# Designing a minibinder against phosphoribosylglycinamide formyltransferase

The target, phosphoribosylglycinamide formyltransferase: MSASKLKLGVLVSGRGTNLQAILDGCAAGEIPAEVAVVVSNRPGVPALERAKKAGVPSVTIPHSRYGKWPGCRPAYERDLVRTLTEWDVQLVVCAGYDRLVGETLLDAFRGRILNIHPSLLPSFPGLHAQADALAYGVKVTGATVFFVDETVDGGPIILQEPVRVLDGDTVESLSARILEVEHRILPLAITLIAEKRVILEGRKVRILEKSGGAS

The starting binder: MTEKEERIKRLENMIKNGKELKKDMLENRWLGIIYKGKSDEELDEMYAEQADAIIKSHKIILEELKKE

Predicted starting complex, target first:
């Protein structure tokens, strides 16, 4: 009798390239998880087409139908929680989700929400991480996968990987290079959780090594 | 049956099955994250609170839907 796979709910707002990396890893058997549902807060985005082509359920819950933000966030998140619960989601993965996570979603999924950020947190939190890194003149930036909590980009860090900033980088060229890293470390973080290798102690995360061969 | 009526019935069923939701949430406390420094009782409480929050959220949606 095989164990059921970790069920993911992936939140998207746009292109869905991180979603695609997750879908590919699951289909190849590299990520021992399944995408149970993709939820978009915006209609007609490319991420929805990626879900369709992969044969994965998708739901559009347009955030604009809920009134003025952030006051309407609880009402939006109640529908999000209902949808995630209907699909038996165990782990929520923010993969280009462009809304801050609020109390309603956290009350339902605390400790079970991942996000990825295109900087080496705690540096350059917020909406303009790549532009801020360029404007500051750092020589190294990167991507960070972390557990979402009440803070903006401040939850316990699971994985980070550096990216060099090159002379002549634009926001576009730097963002593309960071995205390549995101496509590796977000699937890896999901894999580590699915393999029960993530230890959380306070805000510190340790990764257990995979059981290797005995020697 | 209308889409709204189907949503209402689904929500009513999810609320009625709240004990099953709680049980499933407790079993999923082992989804792959090891919480060092928390007892089994503390983990059970944490997941039970999440289940209760989900059920409360469904009740709010149902109340709003019935007013439409």
């Amino acid at each position: 009798m095989s164990a059921s796979k970790l069920k993911l709910g992936v939140l998207v707002s746009g292109r869905g390239t991180n979603l695609q990396a997750i879908l590919d890893g699951c289909a190849a058997g590299e990520i021992p998880a399944e995408v149970a549902v993709v939820v978009s807060n915006r209609p007609g985005v490319p991420a929805l087409e990626r879900a369709k082509k992969a044969g994965v359920p998708s739901v559009t819950i347009p955030h604009s139908r809920y009134g003025k933000w952030p006051g309407c966030r609880p009402a939006y998140e109640r529908d999000l929680v209902r949808t995630l619960t209907e699909w038996d989601v165990q782990l929520v993965v923010c993969a280009g989700y462009d809304r801050l996570v609020g109390e309603t979603l956290l009350d339902a999924f605390r400790g079970r929400i991942l996000n990825i950020h295109p900087s080496l947190l705690p540096s350059f939190p917020g909406l303009h991480a790549q532009a801020d890194a360029l404007a500051y003149g750092v020589k190294v930036t990167g991507a960070t996968v972390f557990f979402v909590d009440e803070t903006v980009d401040g939850g316990p860090i699971i994985l980070q990987e550096p990216v060099r900033v090159l002379d002549g980088d634009t926001v576009e060229s730097l963002s593309a290079r960071i995205l390549e890293v995101e496509h590796r470390i977000l699937p890896l973080a999901i894999t580590l959780i699915a393999e029960k290798r993530v230890i959380l102690e306070g805000r510190k995360v340790r990764i257990l090594e995979k059981s290797g061969g005995a020697s | 049956m209308t889409e709204k009526e189907e949503r209402i019935k689904r929500l009513e069923n999810m609320i009625k099955n709240g004990k099953e939701l709680k049980k499933d949430m407790l079993e999923n406390r082992w989804l792959g994250i090891i919480y060092k420094g928390k007892s089994d009782e503390e983990l059970d409480e944490m997941y039970a609170e999440q289940a209760d929050a989900i059920i409360k959220s469904h009740k709010i949606i149902l109340e709003e839907l019935k007013k439409e």

All structures and binding outcomes here are computed predictions, not measurements.

## Candidate 1

The binder takes leucine in place of Ile33 and Ile34, serine in place of Lys36 and valine in place of Ile61. Loop residues 33, 34 and 36 touch the target's Phe147, Ile193 and stretch 198–201, while Ile61, in the second helix, meets its Arg78 and Arg82.

Predicted binding is much weaker. Neither leucine holds a steady contact, Ser36 keeps only a backbone hydrogen bond to the target's Leu200, and Val61 loses Arg82. Side-chain shape may matter as much as hydrophobicity.

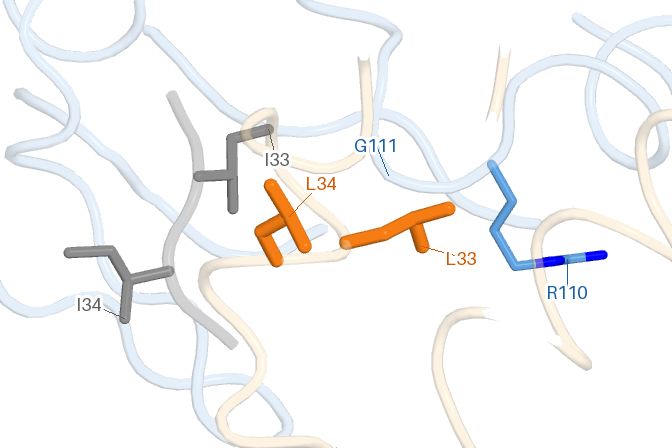
Leucines at 33 and 34 near Arg110 and Gly111, with old side chains gray, new ones orange and target residues blue. Throughout, dashed lines are the polar contacts of just the one model drawn; the description keeps to bonds found in a majority of the models.

## Candidate 2

Histidine goes in place of Met14, phenylalanine in place of Leu21 and Ser57, and serine in place of Tyr35. On the target, Met14 touches Thr85 and Glu86, Leu21 grazes Thr85, Ser57 meets Arg78, and Tyr35 covers Leu200.

The predicted effect is strongly negative. No reliable bound structure emerges, so the cause remains open.

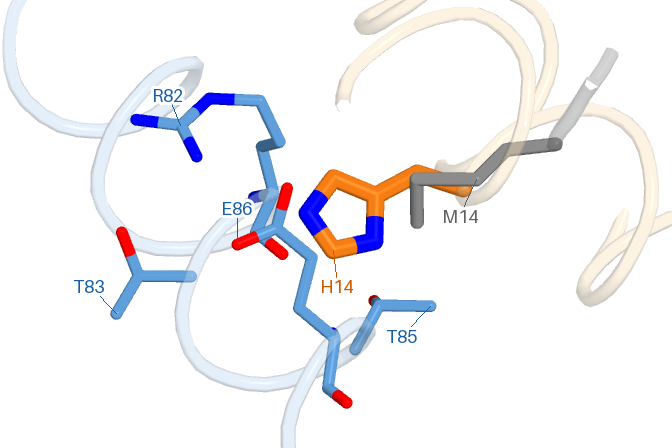
His14 overlaid on the earlier pose, near the target's Arg82, Thr85 and Glu86.

## Candidate 3

The only change is serine in place of Ile33, which rests against the target's Phe147 and Ile193.

Predicted binding weakens sharply, and the binder's placement becomes uncertain. A small polar side chain probably cannot cover this hydrophobic patch.

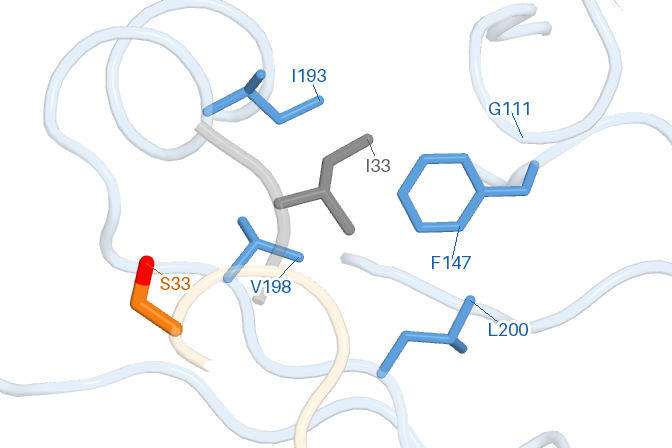
Ser33 overlaid on the earlier pose, near the target's Phe147 and Ile193.

## Candidate 4

Lysine goes in place of Glu20, a first-helix residue with no lasting target contact.

Predicted binding is essentially unchanged. Lys20 also stays clear of the target, which likely explains why reversing the charge is tolerated. The change is not kept.

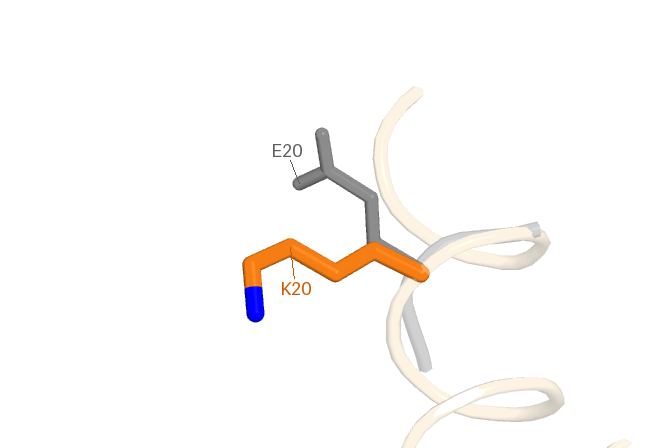
Lysine in place of Glu20, with no target residue close enough to draw.

## Candidate 5

This binder has asparagine in place of Asp24, lysine in place of Arg29, valine in place of Gly32 and alanine in place of Ser57. The first two positions lack steady contacts, Gly32 skims the target's Ile193 and stretch 196–198, and Ser57 meets its Arg78.

Predicted binding is stronger, making this the best design so far, and all four changes carry forward. Val32 lies against the target's Gln90, Arg112 and Ile193, and neighboring Ile33 gains its Val198 and Leu200. Ala57 retains Arg78, while Asn24 and Lys29 remain unengaged. Valine plausibly fills space that glycine left empty, though its contribution is not isolated.

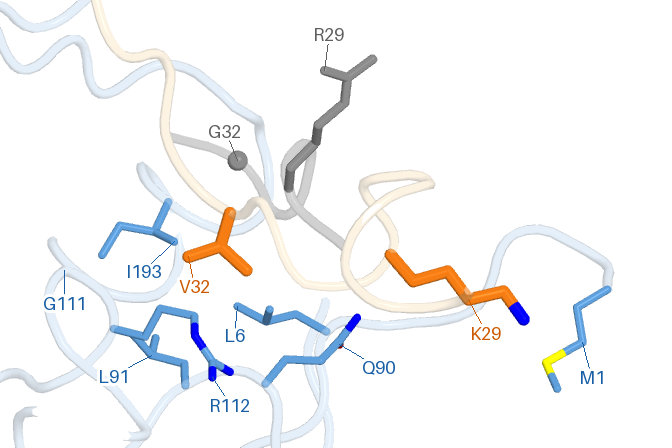
Val32 and Lys29 with the target's Gln90, Arg112 and Ile193.

## Candidate 6

The changes are methionine in place of Lys29, isoleucine in place of Val32, leucine in place of Ile33 and aspartate in place of Glu64. Lys29 is unengaged, Val32 and Ile33 make the contacts just described, and Glu64, in the second helix, forms a salt bridge with the target's Arg78.

The predicted effect is negative. Met29 reaches the target's Gln90 and Arg112, but Ile32 trades Ile193 for Leu6, Leu33 loses Leu200, and the shorter Asp64 gives up the salt bridge. The losses apparently outweigh the gains.

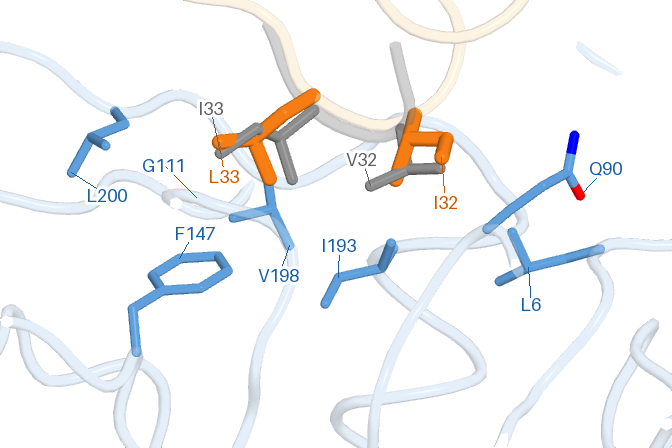
Ile32 and Leu33 near the target's Leu6, Phe147, Ile193 and Leu200.

## Candidate 7

Here lysine stands in place of Arg10, glutamine in place of Ile33, phenylalanine in place of Tyr35 and arginine in place of Ile54. Arg10 grazes the target's Glu86, positions 33 and 35 share its Leu200, and Ile54 sits against its Val81, Thr85 and Ala108.

Predicted binding is far weaker, with no dependable pose. Polar or charged groups may be ill suited to the largely nonpolar sites at 33 and 54.

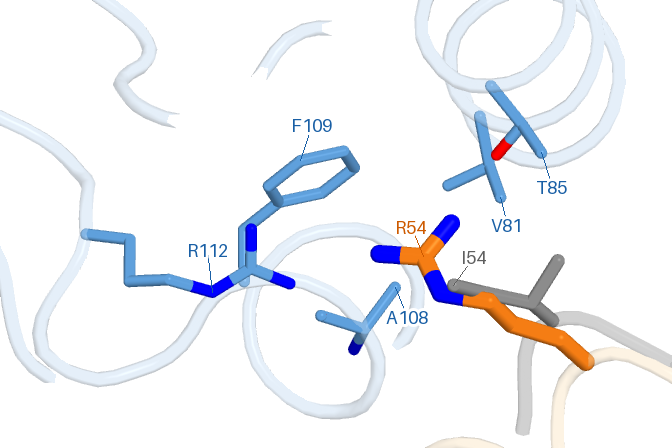
Arg54 overlaid on the earlier pose, near the target's Val81, Thr85 and Ala108.

## Candidate 8

Aspartate goes in place of Met25, glutamate in place of Ile33, asparagine in place of Lys36 and tryptophan in place of Ala57. The old residues lie by the target's Arg112, Phe147, Glu201 and Arg78, respectively.

A large negative effect is predicted, and the binding arrangement is unresolved. Burying a charge at 33 or crowding position 57 could contribute.

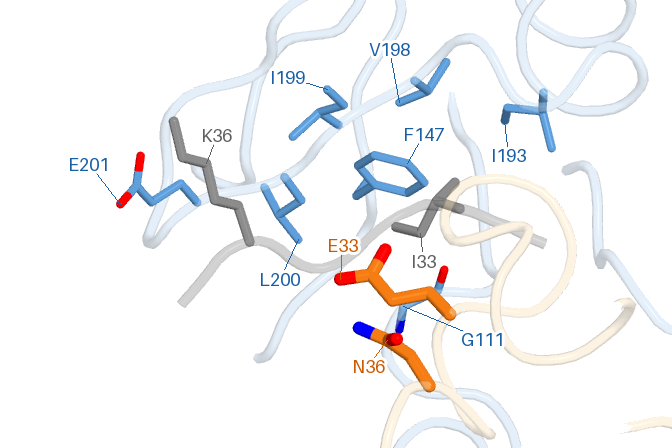
Glu33 and Asn36 overlaid on the earlier pose, near the target's Phe147, Leu200 and Glu201.

## Candidate 9

The binder receives tyrosine in place of Ile34, glycine in place of Ala53, threonine in place of Ile60 and methionine in place of Ile61. Ile34 touches the target's Ile199 and forms backbone hydrogen bonds with its Val198 and Leu200. Ala53 meets the target's Asp107, and positions 60 and 61 flank its Arg78.

Predicted binding falls steeply. Without a trustworthy pose, contacts cannot explain why, although glycine generally destabilizes helices.

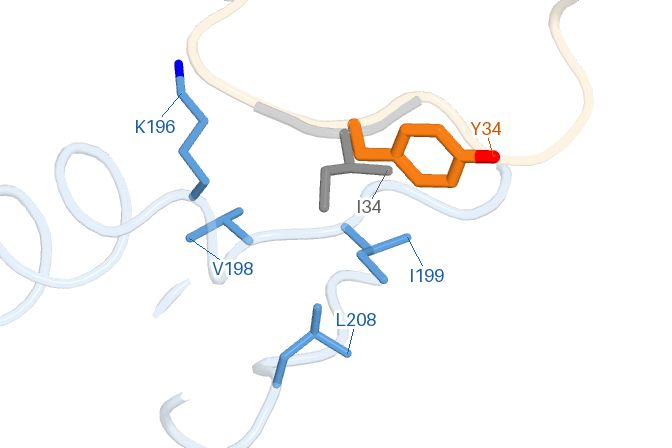
Tyr34 near the target's Lys196, Val198, Ile199 and Leu208.

## Candidate 10

This variant carries arginine in place of Lys29, alanine in place of Ile54, threonine in place of Ile61 and aspartate in place of Glu64. Lys29 is unengaged, while the others hold the second helix against target residues including Arg78, Val81 and Arg82.

The predicted effect is heavily negative. All three shortened side chains merely brush the target, and the binder's Arg7 gains a salt bridge with the target's Asp79 that does not compensate. The helix probably needs its lost bulk and reach.

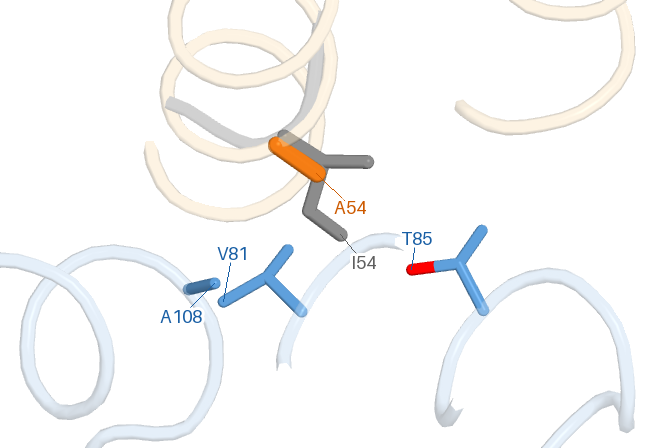
Ala54 near the target's Val81, Thr85 and Ala108.

## Candidate 11

Serine is tried in place of Ile33 again, now that this residue contacts the target's Phe147, Val198 and Leu200.

Predicted binding is much weaker. Ser33 only skims the target, and the binder's Val32 loses the target's Ile193, suggesting that Ile33 also positions its neighbors.

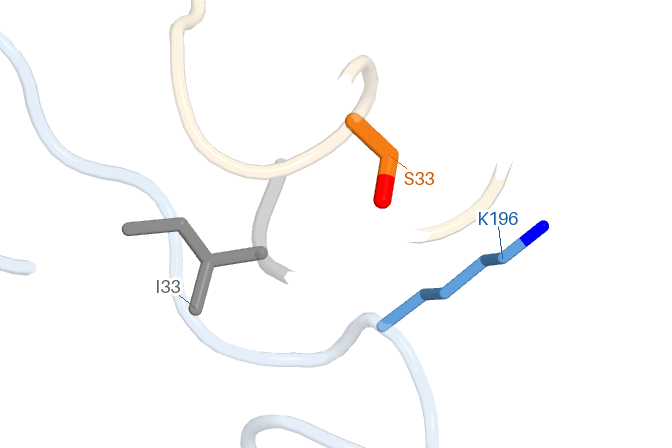
Ser33 near the target's Lys196, with the old binder overlaid on the new pose.

## Candidate 12

Glutamine goes in place of Glu68, the binder's last residue, which has no steady target contact.

The predicted effect is negligible, and the change is dropped. Gln68 stays unengaged, and a new salt bridge between the binder's Lys36 and the target's Glu201 brings no evident benefit.

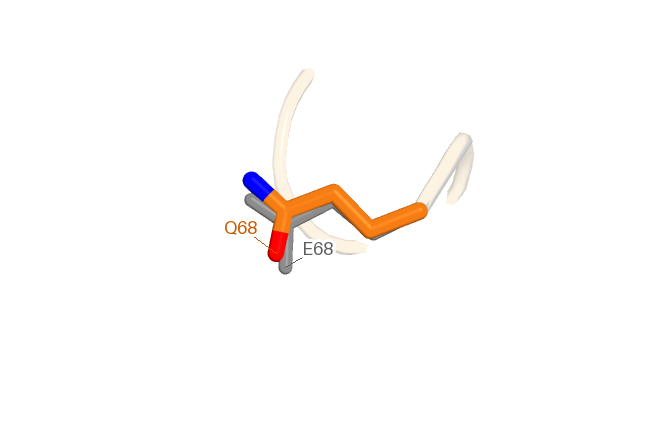
Glutamine in place of Glu68, with no target residue close enough to draw.

## Candidate 13

Leucine stands in place of Met25 and Tyr47, arginine in place of Lys29 and serine in place of Ala53. Met25 and Tyr47 graze the target's Arg112, Lys29 is unengaged, and Ala53 meets its Asp107.

Binding is predicted to be far weaker, with no reliable placement. The modest contacts at stake do not explain so large a loss.

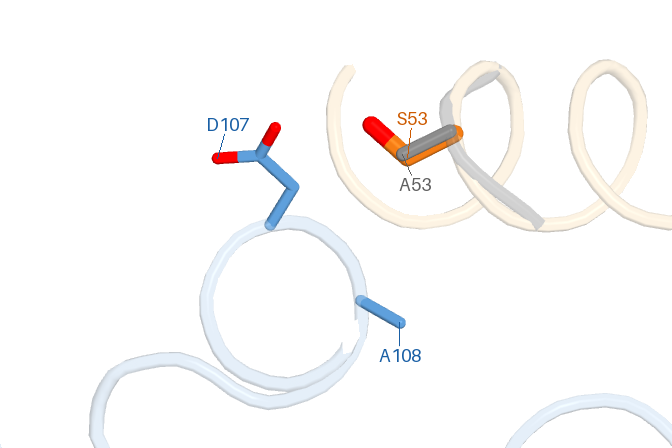
Ser53 near the target's Asp107 and Ala108.

## Candidate 14

The changes are alanine in place of Ile33, aspartate in place of Ile34, and tyrosine in place of Lys36 and Gln50. The loop residues line the target's strand around Leu200. Gln50 touches the target's Ala108 and Phe109 and hydrogen-bonds to its Arg112 and the backbone of Arg110.

The predicted effect is severely negative, leaving the pose uncertain. Loop packing and the hydrogen bonds at 50 may both suffer.

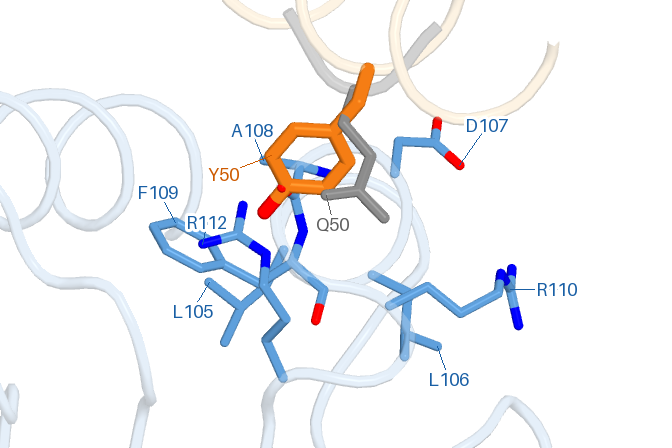
Tyr50 overlaid on the earlier pose, near the target's Ala108, Phe109, Arg110 and Arg112.

## Candidate 15

The only change is leucine in place of His58, a second-helix residue touching the target's Arg82 and Thr85.

Predicted binding is stronger, and this becomes the best design so far. Leu58 keeps only Arg82, while the binder's Ile33 trades the target's Val198 for Gly111. Leucine may suit the hydrocarbon portion of the arginine better, and it also favors helix formation.

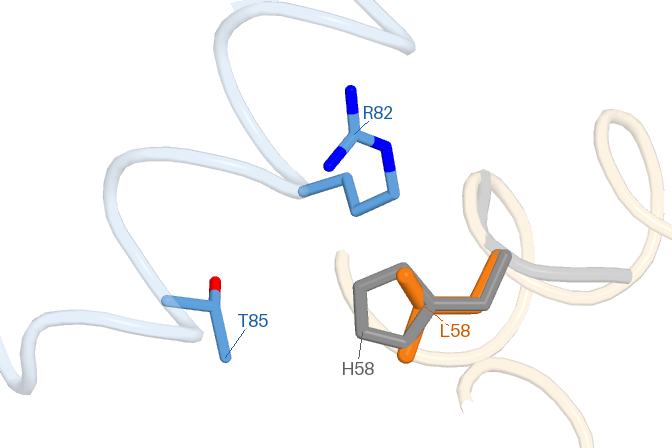
Leu58 beside the target's Arg82 and Thr85.

## Candidate 16

Alanine goes in place of Leu31, serine in place of Ala57, threonine in place of Ile61 and lysine in place of Glu64. Leu31 touches the target's Leu6 and Gln90, and the other three surround its Arg78.

Predicted binding is greatly weakened. Ala31, Ser57 and Thr61 make only glancing contacts, and Lys64 has no steady partner. Reduced packing and a positive charge near Arg78 are both plausible causes.

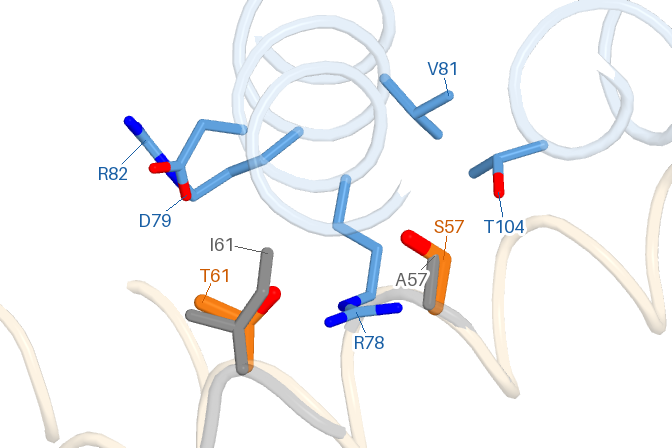
Thr61 and Ser57 near the target's Arg78, Val81 and Arg82.

## Candidate 17

With Leu58 present, serine goes in place of Ile33, which now touches the target's Gly111, Phe147 and Leu200.

The predicted effect is negative, though milder than with the earlier serine changes here. Ser33 hardly reaches the patch, and the binder's Leu31 loses the target's Leu6 and Gln90. Again, Ile33 seems to anchor the loop.

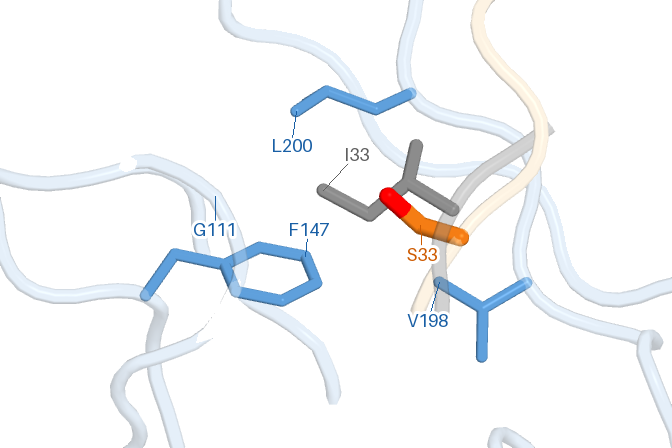
Ser33 near the target's Gly111, Phe147, Val198 and Leu200.

## What this target wants from a binder

The best design overall is candidate 15: MTEKEERIKRLENMIKNGKELKKNMLENKWLVIIYKGKSDEELDEMYAEQADAIIKALKIILEELKKE

It carries Asn24, Lys29, Val32, Ala57 and Leu58, and its predicted binding is far stronger than the starting binder's.

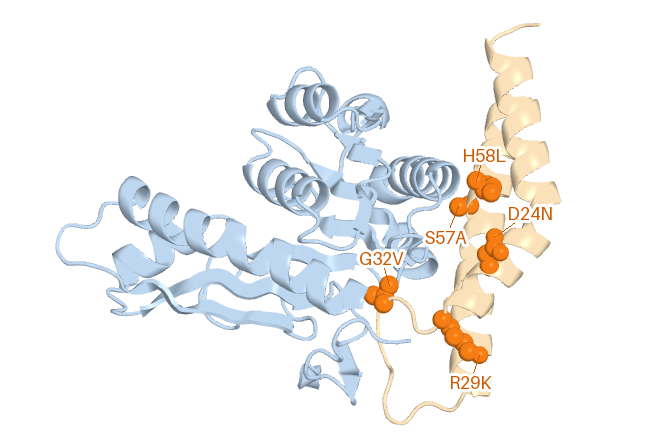
The final complex, with the target pale blue, the binder pale orange and changed side chains as orange spheres.

In the binder's loop, the predictions favor hydrophobic side chains at 31–35, above all isoleucine at 33 against the target's Phe147 and Leu200. Positions 34 and 36 add backbone hydrogen bonds to the target's strand.

In the second helix, they favor leucine at 58 against the target's Arg82. The favored design also has hydrogen-bonding Gln50, small alanines at 53 and 57, bulky isoleucines at 54, 60 and 61, and Glu64, long enough to pair with the target's Arg78. The first helix adds nonpolar contacts through Leu11 and Met14.

The predictions argue most clearly against a small polar residue at 33. Shrinking 54 or 61, enlarging 57, and shortening or reversing the charge at 64 also look unfavorable, though these changes were only tried alongside others.